Designing a minibinder against a DUF6156 family protein

The site on this DUF6156 family protein from Betaproteobacteria poses a mixed chemical problem: its strands and loops present greasy and aromatic side chains among charged and polar ones. A binder has to cover the former while compensating the latter for any water they lose.

The target sequence: MSAAEAEAPPHSVRCFLTYSGVKLPLQLSQELDSTALRHRNTYFRAEYDAQRRMLRCDKIVYGEVEMCHDYRWADDGTLREAVYTSVHDENGPQVLSFGG

The starting binder, 93 residues long: SRKQVKELIKELLKLAKKNEIEFLIFLGKMVYNEVRDSPDKEIEKMLVEVLANGLKNINEFKTDKDKEKFINLVKSFAKVFGPEFIKEVIKLN

Structure prediction before any mutation:
Amino acid sequence: MSAAEAEAPPHSVRCFLTYSGVKLPLQLSQELDSTALRHRNTYFRAEYDAQRRMLRCDKIVYGEVEMCHDYRWADDGTLREAVYTSVHDENGPQVLSFGG
Amino acid sequence: SRKQVKELIKELLKLAKKNEIEFLIFLGKMVYNEVRDSPDKEIEKMLVEVLANGLKNINEFKTDKDKEKFINLVKSFAKVFGPEFIKEVIKLN
């Protein structure tokens, strides 16, 4: 499926209908292909690095990014930081840091 | 979906009871975006319980910044649910 990863840009983009739970990175589910995506006003768009770690998760509403999570990873593959940003947030981004 | 939002709020209640306030604040902002355009009395009631549990532990928060963030989260939900929301959170405290 991902044979192009070695030849493509260092990240990939996948879209999903929803997420579940309280784990970070968000546990996304019900992946959407291009046909299914055309029928959705609301969905999640995730960007992954070449190691399939999630770098960013955007909630898209009517073509606009309504909120996103940005994730920073340590070299050992552990999640070090999550940043939540929303177009509706008056107080700036929320940052959650993880100890190693 | 509304069912998924309710399940997320149930998990937030667990975080509040465990005093996992950094996660509660972080994910609470995400819940705010999910409910802001479609207020629902059941969701409001669930969120009152979550935030009341968080408020009970406010003096045990690790930093004053976390206290500020938590209060701002409560205020954000009050913009969605109306002025009675804060009174209900305090009332259960």

All structures and outcomes here come from computation, not from experiment. Each round makes one or more swaps in the parent sequence, the best design so far, and only an improvement is carried forward.

1. Is the variant with I25A, E34M, R36D and N72Q predicted to bind worse than the parent sequence? Yes, it is worse, with no reliable model of the complex. In the parent, binder Glu34 forms a salt bridge with target Lys59, binder Arg36 hydrogen-bonds to target His88, and binder Asn72 rests on target Asn91, while binder Ile25 only grazes target Gln94. Methionine cannot keep the salt bridge and aspartate reverses a charge, but no single swap can be blamed.

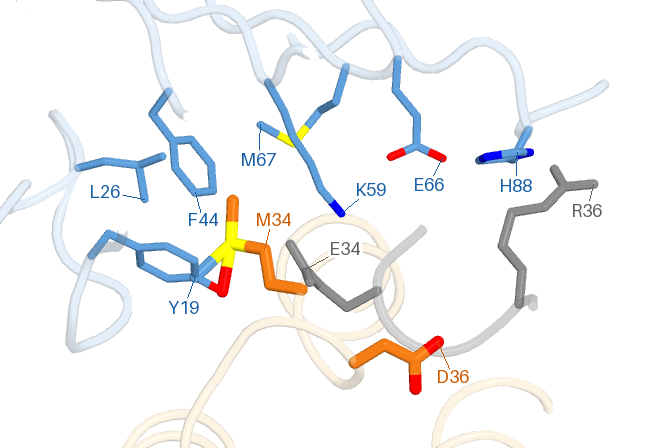
E34M and R36D near target Lys59, Glu66 and His88, with old side chains gray, new ones orange and target residues blue. Throughout, dashed lines are the polar contacts of just the one model drawn; some don't hold up in repeat predictions, and the text doesn't count them.

2. Does M30F improve or worsen predicted binding? It worsens it. Binder Met30, on helix 2, lies against target Tyr19, Leu26 and Tyr84. A rigid ring may fit this parent less easily than a flexible chain, though the variant cannot be placed firmly enough to tell.

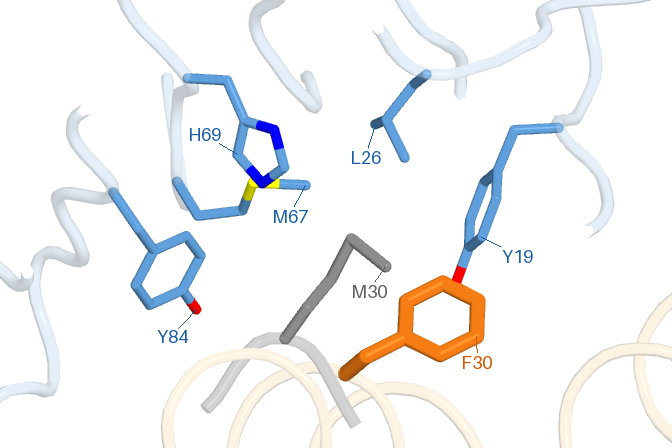
M30F laid onto the earlier design's pose, near target Tyr19, Leu26 and Tyr84.

3. Do L8F and F23Y make the binder bind better? Yes, predicted binding goes up, and both swaps join the parent sequence. On helix 1, binder residue 8 trades target Tyr19 for Gly21 and Val22. On helix 2, binder residue 23 keeps target Leu96 but leaves Phe98. The larger Phe8 may cover the target loop better, and tyrosine may suit a partly exposed edge, but their effects are not separated.

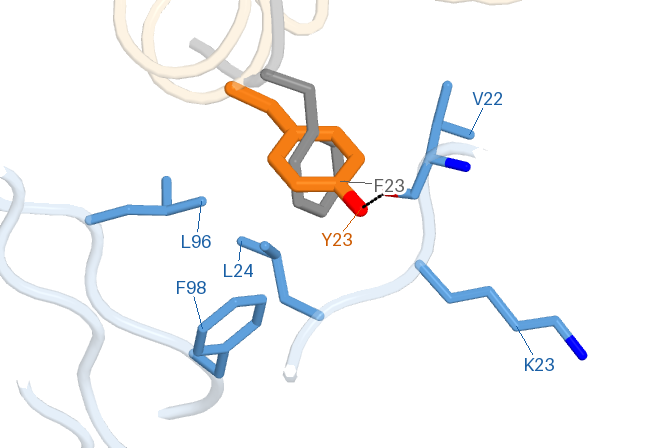
F23Y beside target Leu24, Leu96 and Phe98.

4. Would the variant with F8T, E34K, R36K and K69W bind less well than the parent sequence? Yes, it is predicted to, and its placement is uncertain. The binder gives up the Phe8 ring on target Gly21 and Val22, and the arginine that bonds to target His88. Tryptophan replaces binder Lys69, which only brushes target Gln94. Putting binder Lys34 opposite target Lys59 could also turn attraction into repulsion, one plausible cause among several.

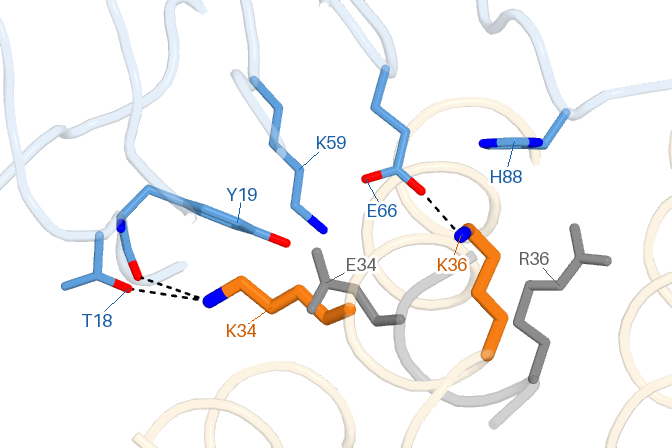
E34K and R36K with target Tyr19, Lys59, Glu66 and His88.

5. Is the E11T variant worse at binding than the parent sequence? Yes, it is predicted to be worse. Glutamate and threonine at this helix 1 position both touch target Val22, and binder Tyr23 even gains a hydrogen bond to the backbone of target Leu24. The contacts do not explain the loss, although threonine generally suits a helix less well.

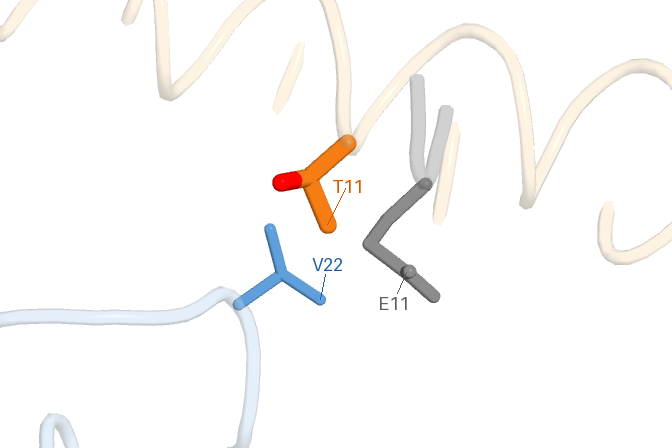
E11T next to target Val22.

6. Does M30F, made in the current parent, improve or worsen predicted binding? It improves it, and the swap is kept. Like methionine, the ring meets target Tyr19 and Leu26, but it also reaches Phe44 and Met67. Binder Leu27 now touches target Leu24, and the backbone of binder Lys29 bonds to target Tyr84. Binder Asn33 loses its own bond to that tyrosine and settles against target Met67. The same swap loses in round 2, so its value appears to depend on L8F, F23Y or both.

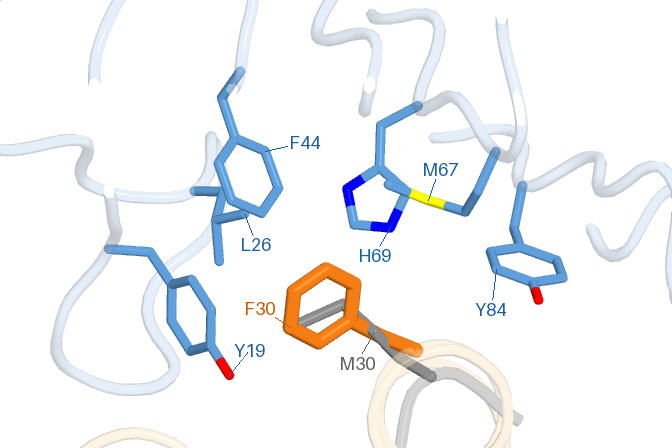
M30F among target Tyr19, Leu26, Phe44 and Met67.

7. Do V5I, L15F, E22K and R36K strengthen binding? No, the variant is predicted to bind worse. Binder residues 5, 15 and 22 hardly reach the target before or after. Binder Lys36 stays against target His88 but exchanges arginine's hydrogen bond for a salt bridge with target Glu66. Binder Asn33 gains a bond to target Lys59, and binder Lys69 meets target Gln94. These added contacts leave the decline unexplained.

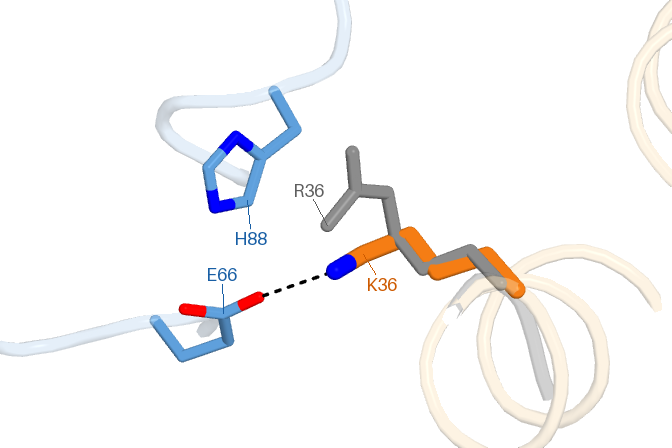
R36K with target Glu66 and His88.

8. Would the E34I variant bind less well than the parent sequence? Yes, far less well, by prediction. Binder Glu34, on helix 2, lies against target Tyr19, hydrogen-bonds to it and pairs with target Lys59. Isoleucine merely touches the lysine. This lone swap suggests that the carboxylate matters, since a hydrocarbon can neither accept a hydrogen bond nor balance a charge.

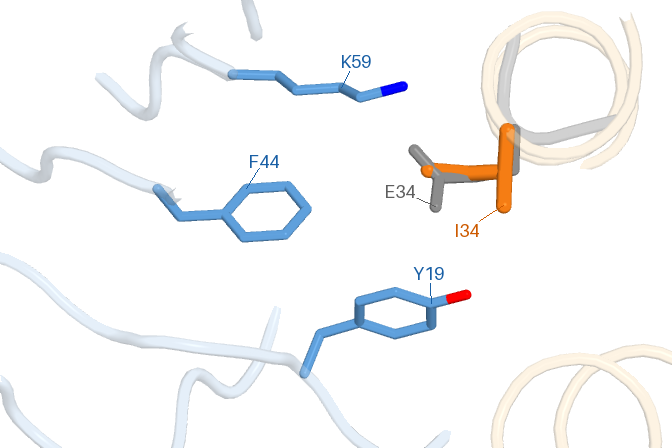
E34I near target Tyr19, Phe44 and Lys59.

9. Is the variant with E11R and E34H worse at binding than the parent sequence? Yes, it is predicted to be far worse, and no dependable pose emerges. Arginine reverses the charge of binder Glu11 beside target Val22. Histidine, mostly neutral, is probably a poor substitute for binder Glu34 at target Tyr19 and Lys59, though either swap could contribute.

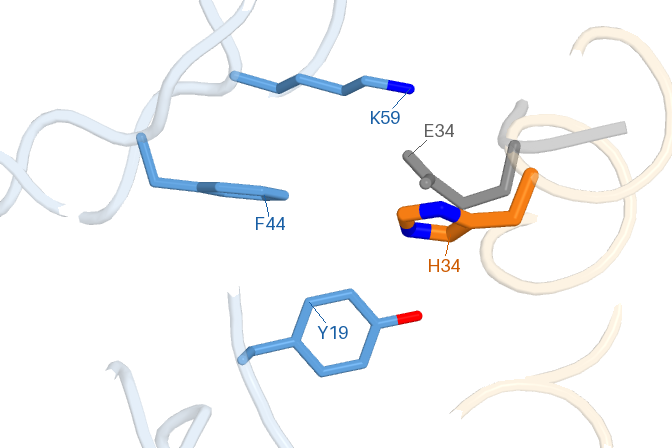
E34H near target Tyr19, Phe44 and Lys59.

10. Does N33E improve or worsen predicted binding? It worsens it greatly. Binder Asn33, on helix 2, hydrogen-bonds to target Ser86 and sits against target Glu66 and Met67. The variant has no trustworthy pose, but a longer, negative side chain next to that target glutamate would plausibly be repelled.

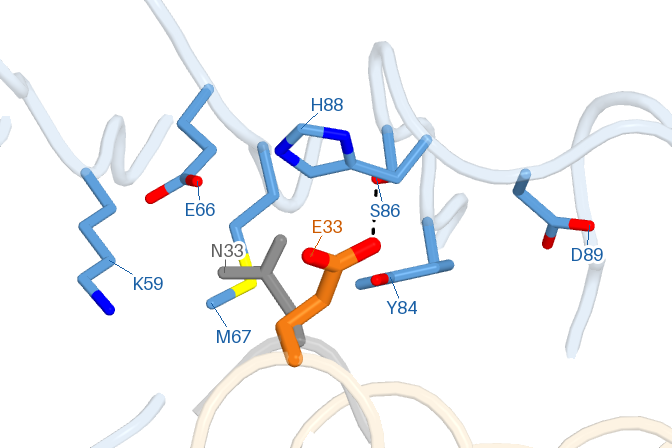
N33E among target Glu66, Met67, Ser86 and Asp89.

11. Does F26M make the binder bind better? No, predicted binding falls sharply. Binder Phe26, on helix 2, nestles among target Leu24, His69, Ala82, Val83, Tyr84, Gln94 and Leu96. Methionine is also hydrophobic but probably cannot fill this broad patch as a flat ring does; its own contacts cannot be assigned reliably.

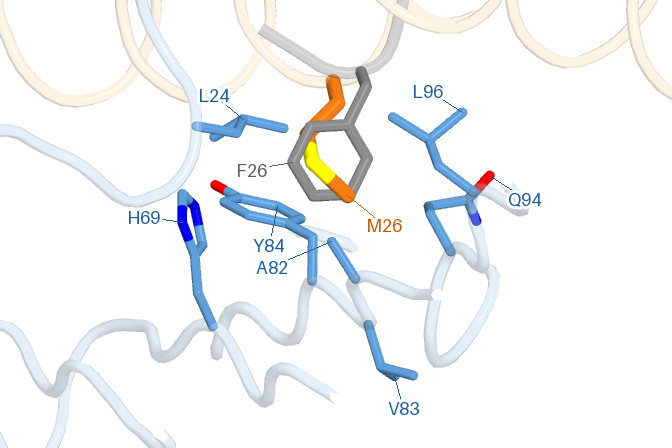
F26M among target Leu24, His69, Tyr84 and Leu96.

12. Would the F30L variant bind less well than the parent sequence? No, it is expected to bind about as well, so binder Phe30 stays. Leucine keeps target Tyr19, Leu26 and Met67 but loses Phe44. Binder Gln4 and Asn33 gain hydrogen bonds to target Thr18 and Lys59 respectively, while binder Glu34 loses its bond to target Tyr19. A smaller hydrophobic side chain seems adequate here.

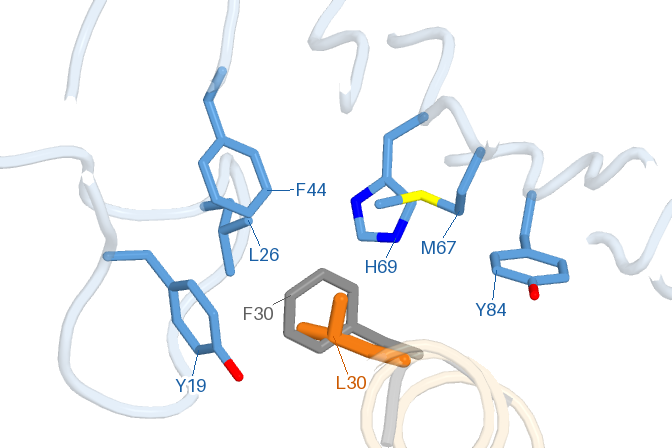
F30L with target Tyr19, Leu26, Phe44 and Met67.

13. Is the variant with L12V and R36N worse at binding than the parent sequence? Yes, the prediction is far worse, with no settled binding geometry. Binder Leu12 only skims target Val22, whereas binder Arg36 leans on and bonds to target His88. Asparagine may be too short to do the same, or valine may unsettle helix 1.

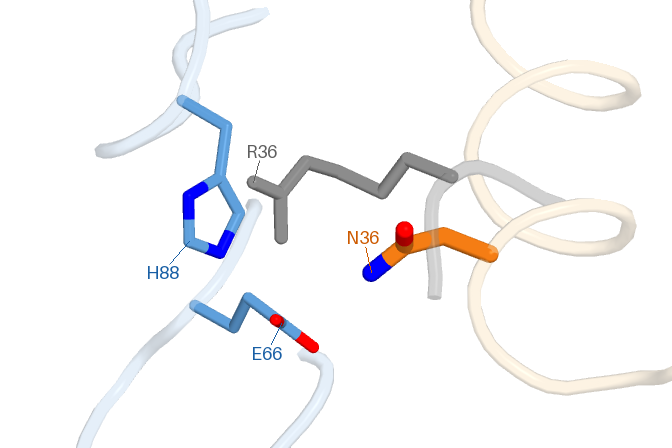
R36N laid onto the earlier design's pose, near target Glu66 and His88.

14. Does S1G improve or worsen predicted binding? It improves it, and the swap is carried forward. Neither serine nor glycine at the binder's N-terminus holds a lasting contact with the target. Binder Tyr32 newly rests on target His88, but the contacts do not show how so distant a swap would help.

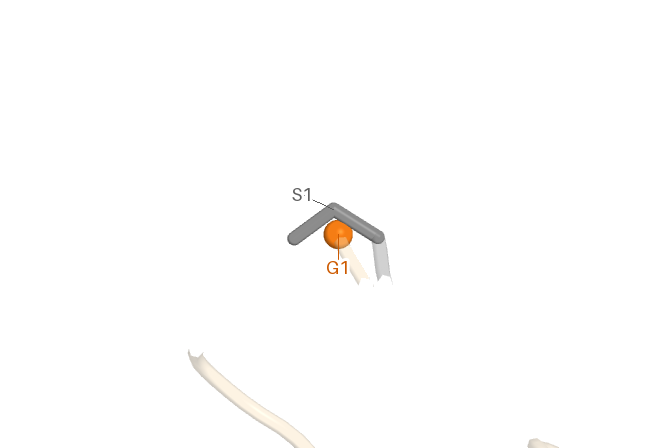
S1G, with no target residue close enough to be drawn.

15. Do F8L, N19T, N53Q and G54A make the binder bind better? Yes, modelled binding goes up, and all four are kept. Binder Phe8 touches target Tyr19, Gly21 and Val22, yet none of the new residues makes a persistent contact. Instead the binder shifts: its Ile25 meets target Gln94, its Lys29 bonds to that glutamine, and its Phe30 reaches target Val22. Binder Gln4, Glu11 and Tyr23 let go of target Tyr19, Val22 and Phe98 respectively. The gain may come from this reseating, with no one swap clearly responsible.

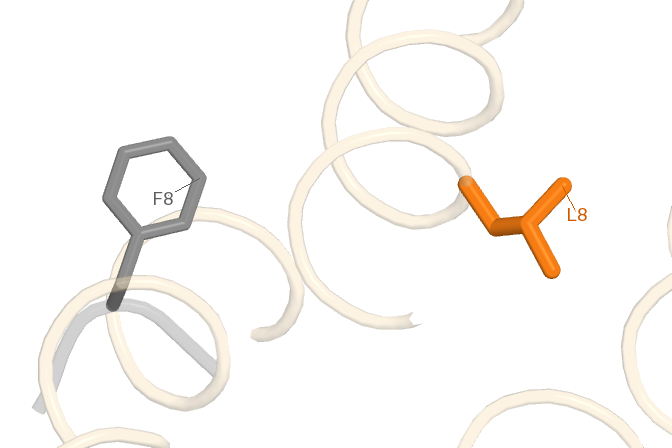
F8L with the old binder laid onto the new pose and no target residue close enough to be drawn.

16. Would the variant with E34K and K45R bind less well than the parent sequence? Yes, it is predicted to bind far less well, and it cannot be positioned with confidence. Binder Lys45, on helix 3, bonds to target Ser20, and arginine preserves its charge. Reversing the charge of binder Glu34, the partner of target Tyr19 and Lys59, is the likelier cause given round 8.

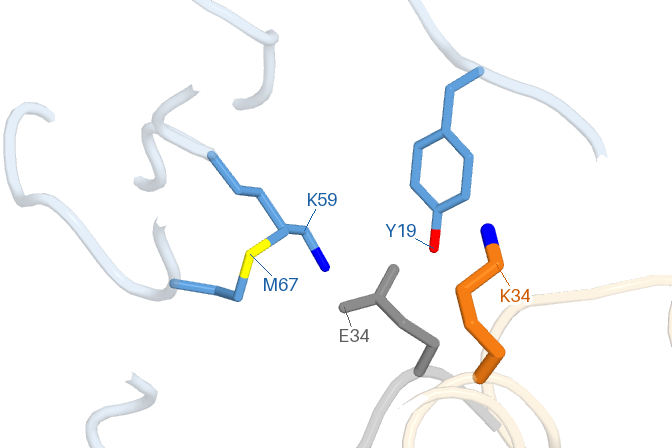
E34K near target Tyr19, Lys59 and Met67.

17. Is the variant with R2K and F30M worse at binding than the parent sequence? No, it is predicted to be about equivalent, and the parent stands. Binder residue 2 has no stable target contact either way. Binder Met30 retains target Val22, Leu26 and Tyr84 but loses Tyr19, Met67 and His69, and binder Glu34 drops its bond to target Tyr19. The ring's wider reach apparently adds little in this setting.

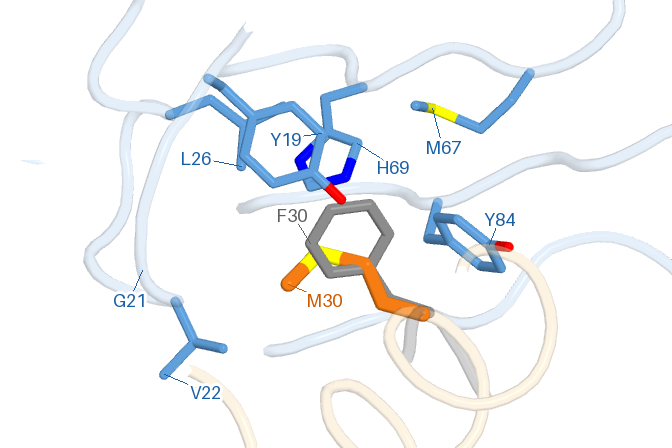
F30M among target Tyr19, Val22, Leu26 and Tyr84.

The best design is the one from round 15, carrying S1G, N19T, F23Y, M30F, N53Q and G54A, with Leu8 restored. It is predicted to bind far better than the start, and its interface is modelled with confidence.

Its sequence: GRKQVKELIKELLKLAKKTEIEYLIFLGKFVYNEVRDSPDKEIEKMLVEVLAQALKNINEFKTDKDKEKFINLVKSFAKVFGPEFIKEVIKLN

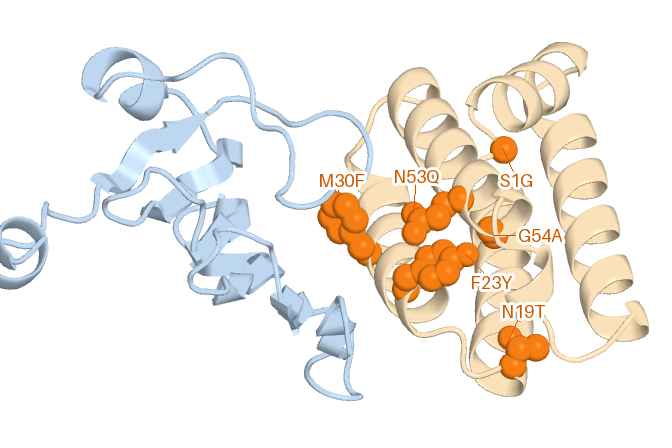
The whole final complex, with the target pale blue, the binder pale orange and side chains that differ from the start as orange spheres.

The predictions favor an interface carried by binder helix 2. Position 26 prefers phenylalanine to methionine against the target's strands. Position 30 suits a hydrophobic side chain near target Leu26: phenylalanine helps or hurts depending on the surrounding sequence, and leucine or methionine can match it. In the final model, binder helix 3 also covers the target loop from Tyr19 to Val22 through Glu42, Lys45, Met46, Glu49 and Val50, although none of these is tested alone.

Among polar positions, the predictions favor binder Glu34 facing target Lys59. Its charge seems to matter more than its bond to target Tyr19, which is lost in both neutral rounds. They also favor neutral binder Asn33 beside target Glu66 and, less certainly, binder Arg36, which is only ever replaced alongside other swaps. They argue against removing or reversing the charge at binder position 34, adding a negative charge at 33, putting threonine at 11, or giving up the ring at 26.